# An antibody Fv against a UbiC transcription regulator-associated domain

This site on the UbiC transcription regulator-associated domain protein mixes several kinds of chemistry. A strand offers backbone hydrogen bonds, while aromatic and aliphatic side chains lie close to arginines and aspartates. A binder has to cover the greasy surface without leaving the polar groups buried and unpaired.

Target sequence: MISFDKINPTSEIQSALNLSTSDSVFKLVRLRYVDTAPIVEVTTYIPTKLVPDLNKIDFSQASLYDELRKRNLPVTHVTRKLEVKKASSTISKTLKIKENDPVFYFHSYGDTKKDQKIEYSIATYRGDLNSFIIDLNIN

Starting Fv: VH: QVQLVQSGAEVKKPGASVKVSCKASGYTFFINLAHWVRQAPGQGLEWMGYILMNNGDTKYNEKFKGKATMTSDTSASTAYMELSSLRSDDTAVYYCARDGLFFPFGFLYWGQGTTVTVSS VL: DIVMTQSPSTLSASVGDRVTITCKASQSIGDELAWYQQKPGKAPKLLISDVAYLASGVPSRFSGSGSGTEFTLTISSLQPDDFATYFCQQNKKSPLTFGQGTKLEIK

Every structure and outcome here is computed, with no laboratory measurement behind it. The prefixes H: and L: mark the binder's heavy and light chains, and unprefixed residues belong to the target. Numbering is sequential along each chain and follows no antibody scheme.

## CDR-L1 and the target's polar loop

The first candidate is L:Asp31→Ile, replacing an aspartate that forms a salt bridge with Arg30 and rests against Ser63. Versus the starting design, it is predicted to bind about equally well, and it is not kept. The isoleucine lies against Gln61 and Ala62, while light-chain hydrogen bonds to Gln61 and Asp66 disappear. New packing may offset the lost polar contacts.

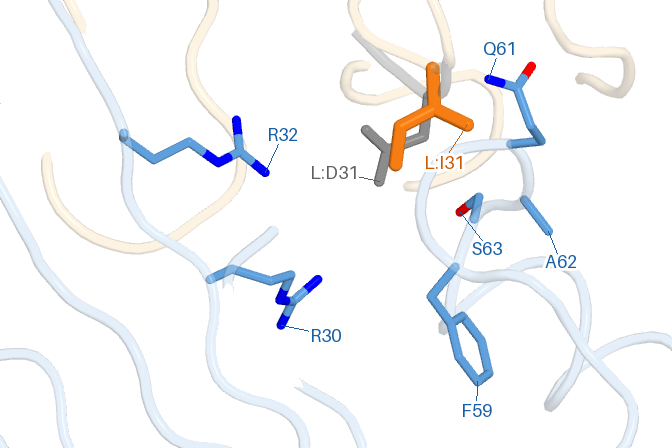
L:Asp31→Ile near Arg30, Gln61, Ala62 and Ser63, with the old side chain gray, the new one orange and target residues blue. In every panel, a dashed line is a polar contact in that particular model; the discussion ignores those that don't recur across predictions.

L:Ser28→Asp changes a serine that hydrogen-bonds to Gln61. The predicted call is reduced binding. The variant cannot be placed reliably on the target, so its contacts offer no explanation.

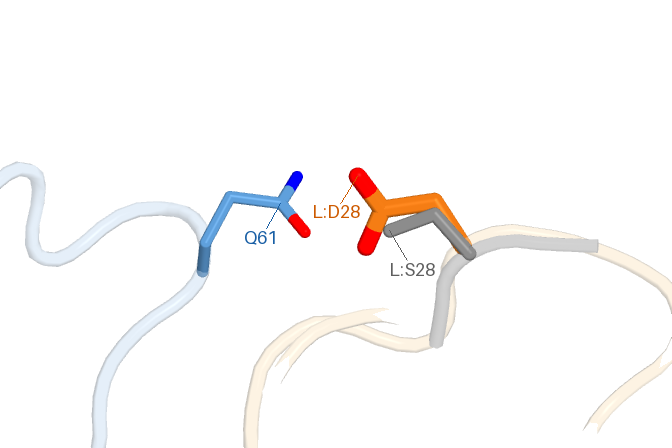
L:Ser28→Asp beside Gln61, with the variant laid onto the earlier design's pose.

## The heavy-chain loops and the target's strands

H:Phe29→Met comes with H:Phe102→His. The first ring, in CDR-H1, nestles among Phe104, Phe106 and the stretch from Asn130 to Phe132; the second, in CDR-H3, meets Arg80 and Phe106. Predicted binding holds steady, and neither swap is kept. Methionine still reaches the target's phenylalanines, and histidine hydrogen-bonds to Arg80, so each plausibly does enough of its predecessor's job.

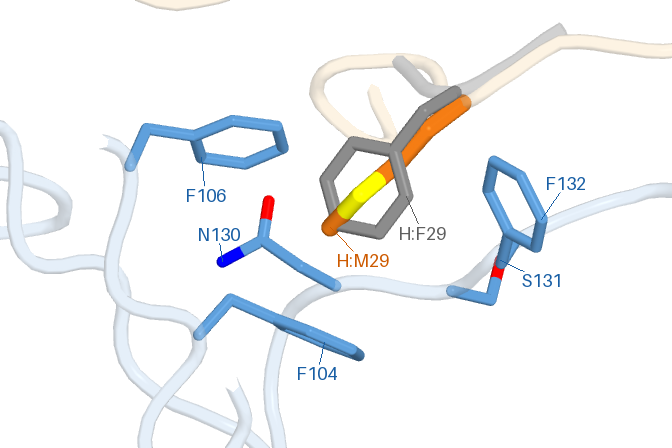
H:Phe29→Met among Phe104, Phe106 and Phe132.

H:Leu33→Trp and H:Asn54→Phe replace a leucine touching Val34 and an asparagine bonded to the Asp128 backbone. Given both, the binder is expected to bind the target worse. No dependable pose emerges. Crowding by the larger rings or loss of the hydrogen bond could be responsible.

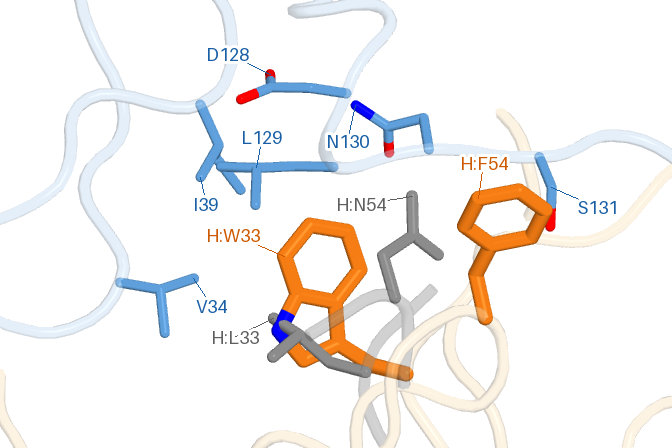
H:Leu33→Trp and H:Asn54→Phe with Val34, Asp128 and Leu129.

H:Leu33→Val shortens that same Val34 partner, while H:Leu52→Tyr enlarges a CDR-H2 residue that only grazes Leu129. In predicted binding, the advantage goes to the best design so far. Valine still meets Val34 and tyrosine settles against Leu129, but the L:Asp31 salt bridge to Arg30 is lost. The local contacts do not explain the decline.

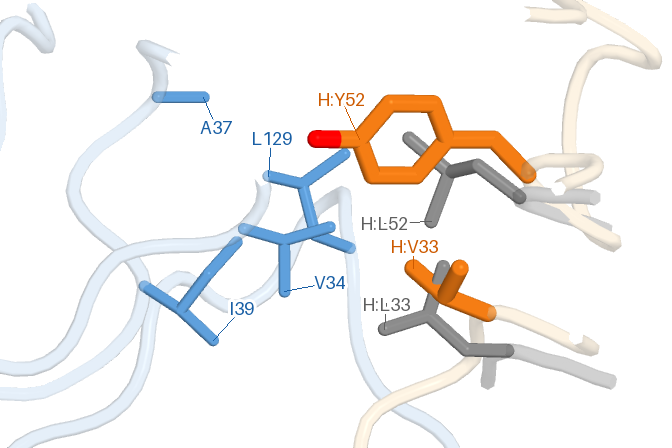
H:Leu52→Tyr and H:Leu33→Val near Val34, Ile39 and Leu129.

H:Gly26→Leu alters a glycine whose backbone bonds to Asp135, and H:Phe103→Val trims a ring resting on Val42. Expected affinity is similar to that of the best design so far, which stays in place. Leucine only brushes Ile133 and Asp135, and valine finds no lasting partner. Neither original contact seems essential here.

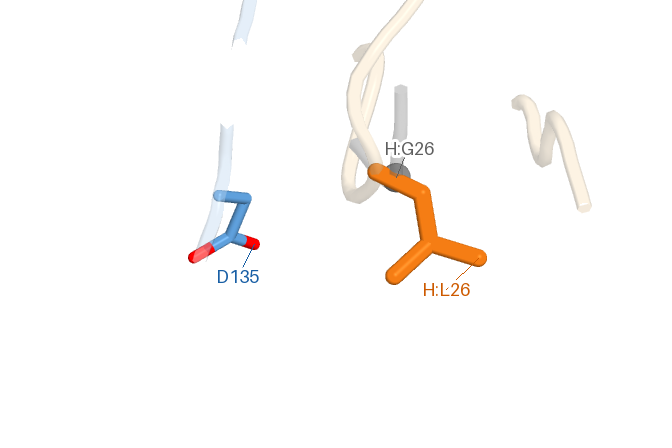
H:Gly26→Leu beside Asp135.

H:Thr28→Glu and H:Asn32→Tyr change CDR-H1 residues that pair backbone to backbone with Ile133 and Leu129, respectively; the asparagine also bonds to Ser131. Versus the best design so far, this candidate is predicted to bind worse. Its placement is uncertain, though added charge or bulk might disturb the close backbone pairing.

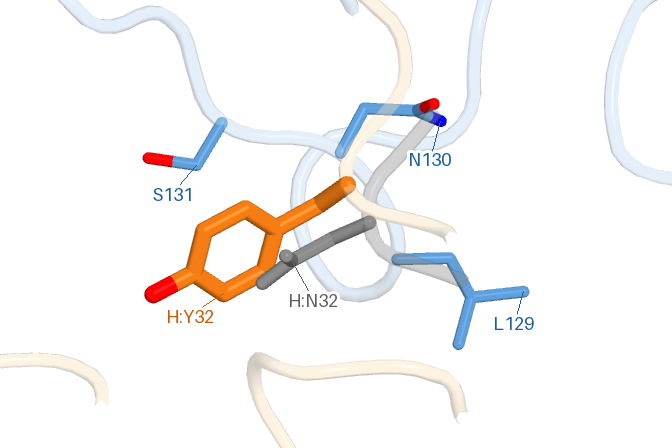
H:Asn32→Tyr with Leu129, Asn130 and Ser131.

## The Tyr65 helix and the Asp35 loop

L:Ala52→Gln lengthens a CDR-L2 side chain that sits against Tyr65 and Asp66 on a target helix. The predicted call is greatly reduced binding. There is no trustworthy pose to inspect, but a space that suits a methyl group may well be too tight for glutamine.

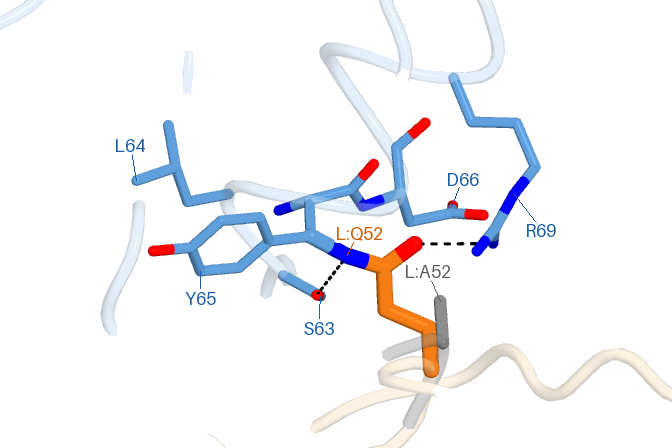
L:Ala52→Gln near Tyr65, Asp66 and Arg69.

L:Leu96→Tyr changes a CDR-L3 residue with no consistent target contact. Modelled binding rises, and this candidate becomes the best design so far. Tyrosine lightly touches Val34 and Asp35, and H:Tyr50 gains a hydrogen bond to Asp35, although the salt bridges from H:Lys59 to Asp35 and L:Asp31 to Arg30 lapse. The ring may fill a gap and help arrange polar groups around Asp35.

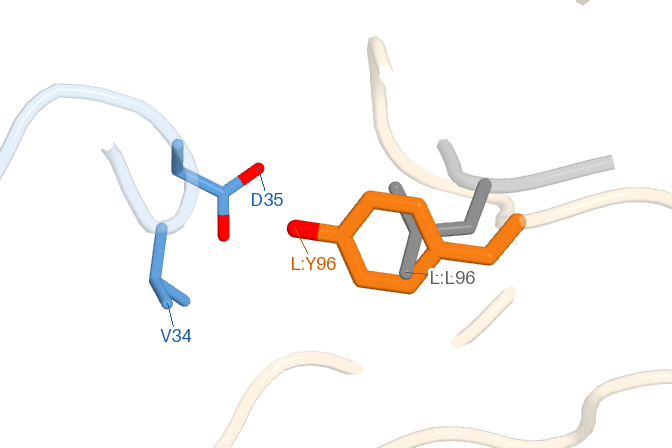
L:Leu96→Tyr beside Val34 and Asp35.

## The central strands and their flanks

H:Asn32→Arg is paired with L:Asp31→Asn. The old asparagine lies along Leu129 and Asn130, bonding to the Leu129 backbone, and the aspartate touches Ser63. With these swaps, the binder is predicted to bind worse. Arginine reaches Ile39 and Asn130, but the backbone bonds to Leu129 and from H:Phe30 to Ser131 vanish, while L:Asn31 merely skims Gln61. Disrupted CDR-H1 pairing is a plausible cause.

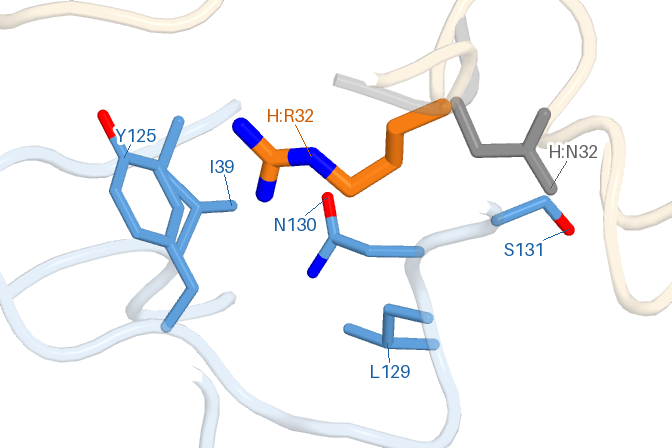
H:Asn32→Arg among Ile39, Leu129, Asn130 and Ser131.

H:Phe103→Gln replaces a ring now lying against Arg30 and Val42, and L:Glu32→Tyr replaces a salt-bridge partner of Arg32. The modelled binding advantage stays with the best design so far. Glutamine hydrogen-bonds to Tyr65, while tyrosine leans on Arg32 and bonds to the target's Leu31 backbone. Since valine was tolerated in place of H:Phe103, the lost charge pair or the added polar amide may matter more than the missing ring.

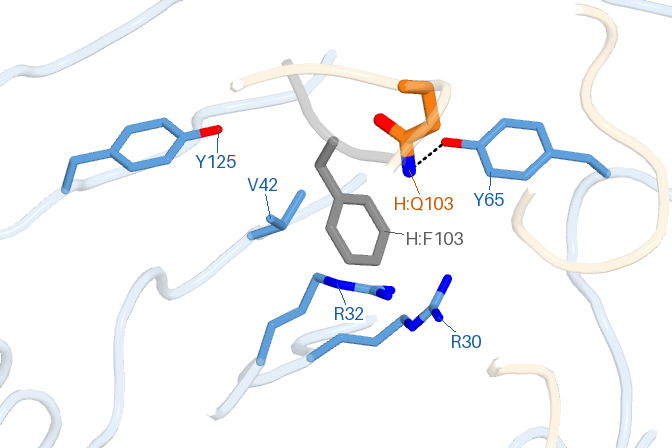
H:Phe103→Gln with Arg30, Arg32, Val42 and Tyr65.

H:Leu52→Trp and L:Tyr53→Leu change residues that contact Leu129 and Tyr65, respectively. Predicted affinity is higher than for the best design so far, and both swaps are carried forward. Tryptophan spans Val34 and Leu129, while leucine keeps the Tyr65 contact. Broader hydrophobic cover, which the earlier H:Tyr52 did not achieve, could explain the gain, but either swap may contribute.

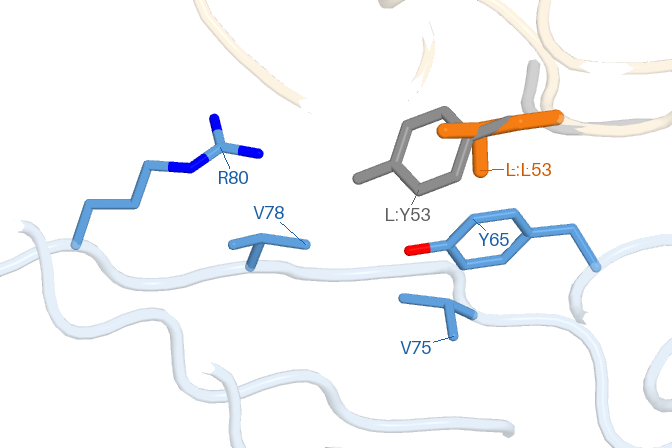
L:Tyr53→Leu near Tyr65, Val75, Val78 and Arg80.

## Polar partners at Asp35 and Ser131

H:Lys59→His and L:Ser94→Asn both border Asp35, which the lysine now only grazes and the serine hydrogen-bonds. Versus the best design so far, the pair is predicted to bind worse. Histidine remains marginal, asparagine keeps a hydrogen bond to Asp35, and L:Tyr96 gains one to its backbone. These contacts do not account for the loss.

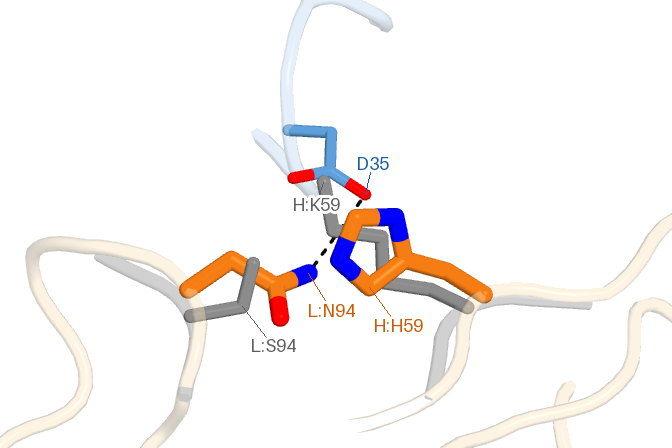
L:Ser94→Asn and H:Lys59→His around Asp35.

H:Asn32→Asp changes the residue bonded to Leu129 and Ser131, and L:Asp31→Leu replaces an aspartate that touches Ser63 and again pairs with Arg30. The predicted call is no real change in binding, and neither swap is kept. The new aspartate preserves the Leu129 backbone pairing and bonds to Ser131, probably because it is shaped like asparagine. Leucine rests on Ala62 and Ser63, again suggesting that the Arg30 salt bridge is dispensable.

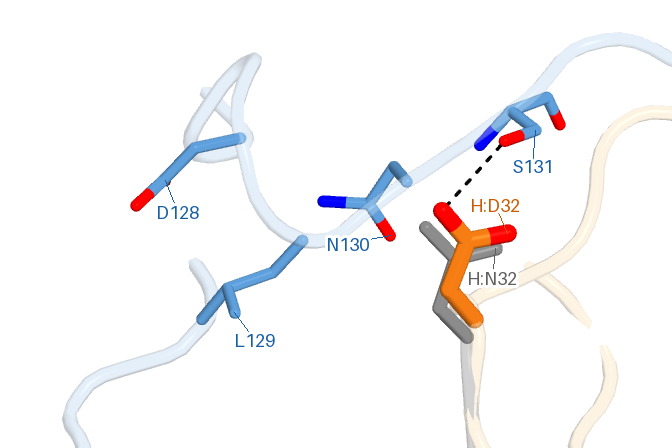
H:Asn32→Asp alongside Leu129, Asn130 and Ser131.

L:Ser94→Thr adds a methyl to the serine bonded to Asp35, and L:Tyr96→Phe removes the hydroxyl from the ring skimming Val34 and Asp35. Modelled binding drops. Threonine touches Asp35 without a hydrogen bond and phenylalanine hardly reaches it, though H:Lys59 regains its salt bridge. Well-placed hydroxyls seem to suit this carboxylate, but the two effects cannot be separated.

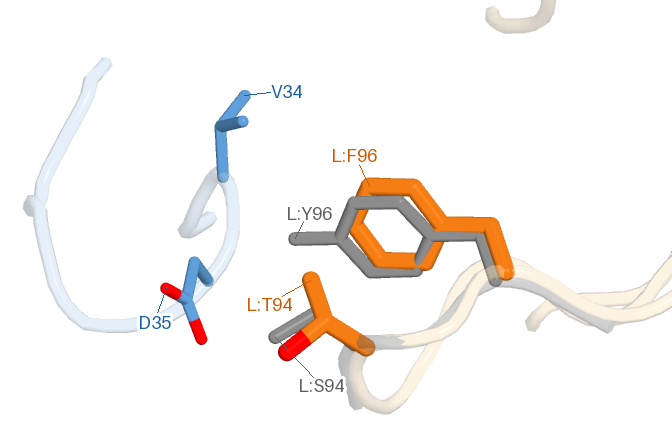
L:Ser94→Thr and L:Tyr96→Phe beside Val34 and Asp35.

## CDR-H3 and the Phe106 patch

H:Leu101→Phe replaces a leucine lying on Phe106 and Tyr125, and L:Asp31→Tyr replaces the partner of Arg30 and Ser63. Given both, the binder is expected to bind the target better, so this becomes the best design so far. Phenylalanine keeps the leucine's contacts and adds Asn130, tyrosine covers Ser60, Ala62 and Ser63, and the H:Phe103 backbone gains a bond to Tyr125. Both rings probably bury more surface, though neither is tested alone.

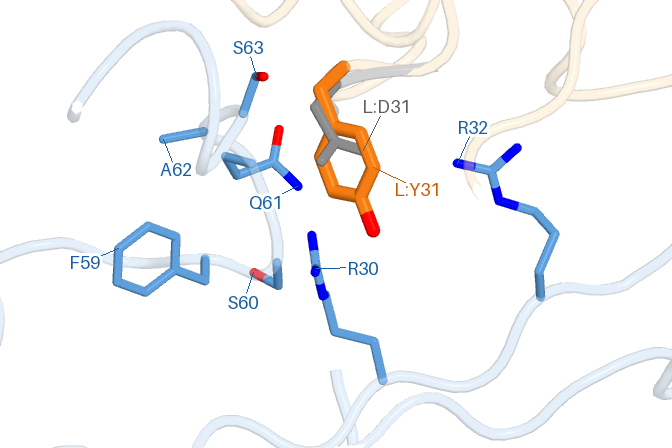
L:Asp31→Tyr near Arg30, Ser60, Ala62 and Ser63.

H:Thr28→Ile changes a residue paired with the Ile133 backbone, and H:Phe102→Tyr adds a hydroxyl to the ring against Arg80 and Phe106. In computed binding, the advantage lies with the best design so far. The pose shifts: tyrosine bonds to Ser108, isoleucine meets Phe132 and Ile134, and the backbone bonds to Ile133 and Asp135 each pass to the next CDR-H1 residue. This slipped pairing may fit less well, and either swap could drive it.

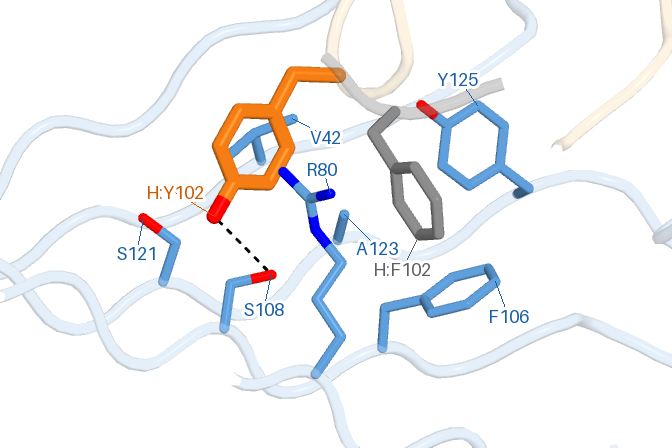
H:Phe102→Tyr among Arg80, Phe106, Ser108, Ser121 and Ala123.

## The whole interface

The best design overall carries H:Leu52→Trp, H:Leu101→Phe, L:Asp31→Tyr, L:Tyr53→Leu and L:Leu96→Tyr. It is predicted to bind far better than the start, with moderate confidence in the modelled interface.

Final Fv: VH: QVQLVQSGAEVKKPGASVKVSCKASGYTFFINLAHWVRQAPGQGLEWMGYIWMNNGDTKYNEKFKGKATMTSDTSASTAYMELSSLRSDDTAVYYCARDGFFFPFGFLYWGQGTTVTVSS VL: DIVMTQSPSTLSASVGDRVTITCKASQSIGYELAWYQQKPGKAPKLLISDVALLASGVPSRFSGSGSGTEFTLTISSLQPDDFATYFCQQNKKSPYTFGQGTKLEIK

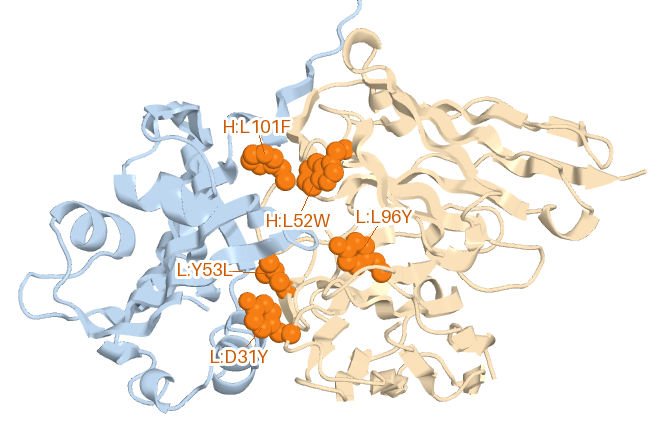
The final complex, with the target pale blue, the binder pale orange and side chains that differ from the start as orange spheres.

The predictions favor a CDR-H1 whose backbone pairs with the target from Leu129 to Asp135, with a compact asparagine or aspartate at H:32 and a hydrophobic phenylalanine or methionine at H:29. Beside it, they favor broad nonpolar cover: H:Trp52 over Val34 and Leu129, and H:Phe101 and H:Phe102 around Phe106. L:Tyr31 covers the Ser63 loop, where a salt bridge to Arg30 appears optional. Most of these preferences rest on paired swaps.

At the polar patches, the favored design offers Asp35 the hydroxyls of H:Tyr50, L:Ser94 and L:Tyr96, and offers Arg32 the carboxylates of L:Glu32 and L:Asp50. It also keeps L:Ala52 small against the helix. The predictions argue most strongly against glutamine there, and also against aspartate at L:28, combinations that put a bulky residue at H:32, and changes that shift the CDR-H1 backbone pairing.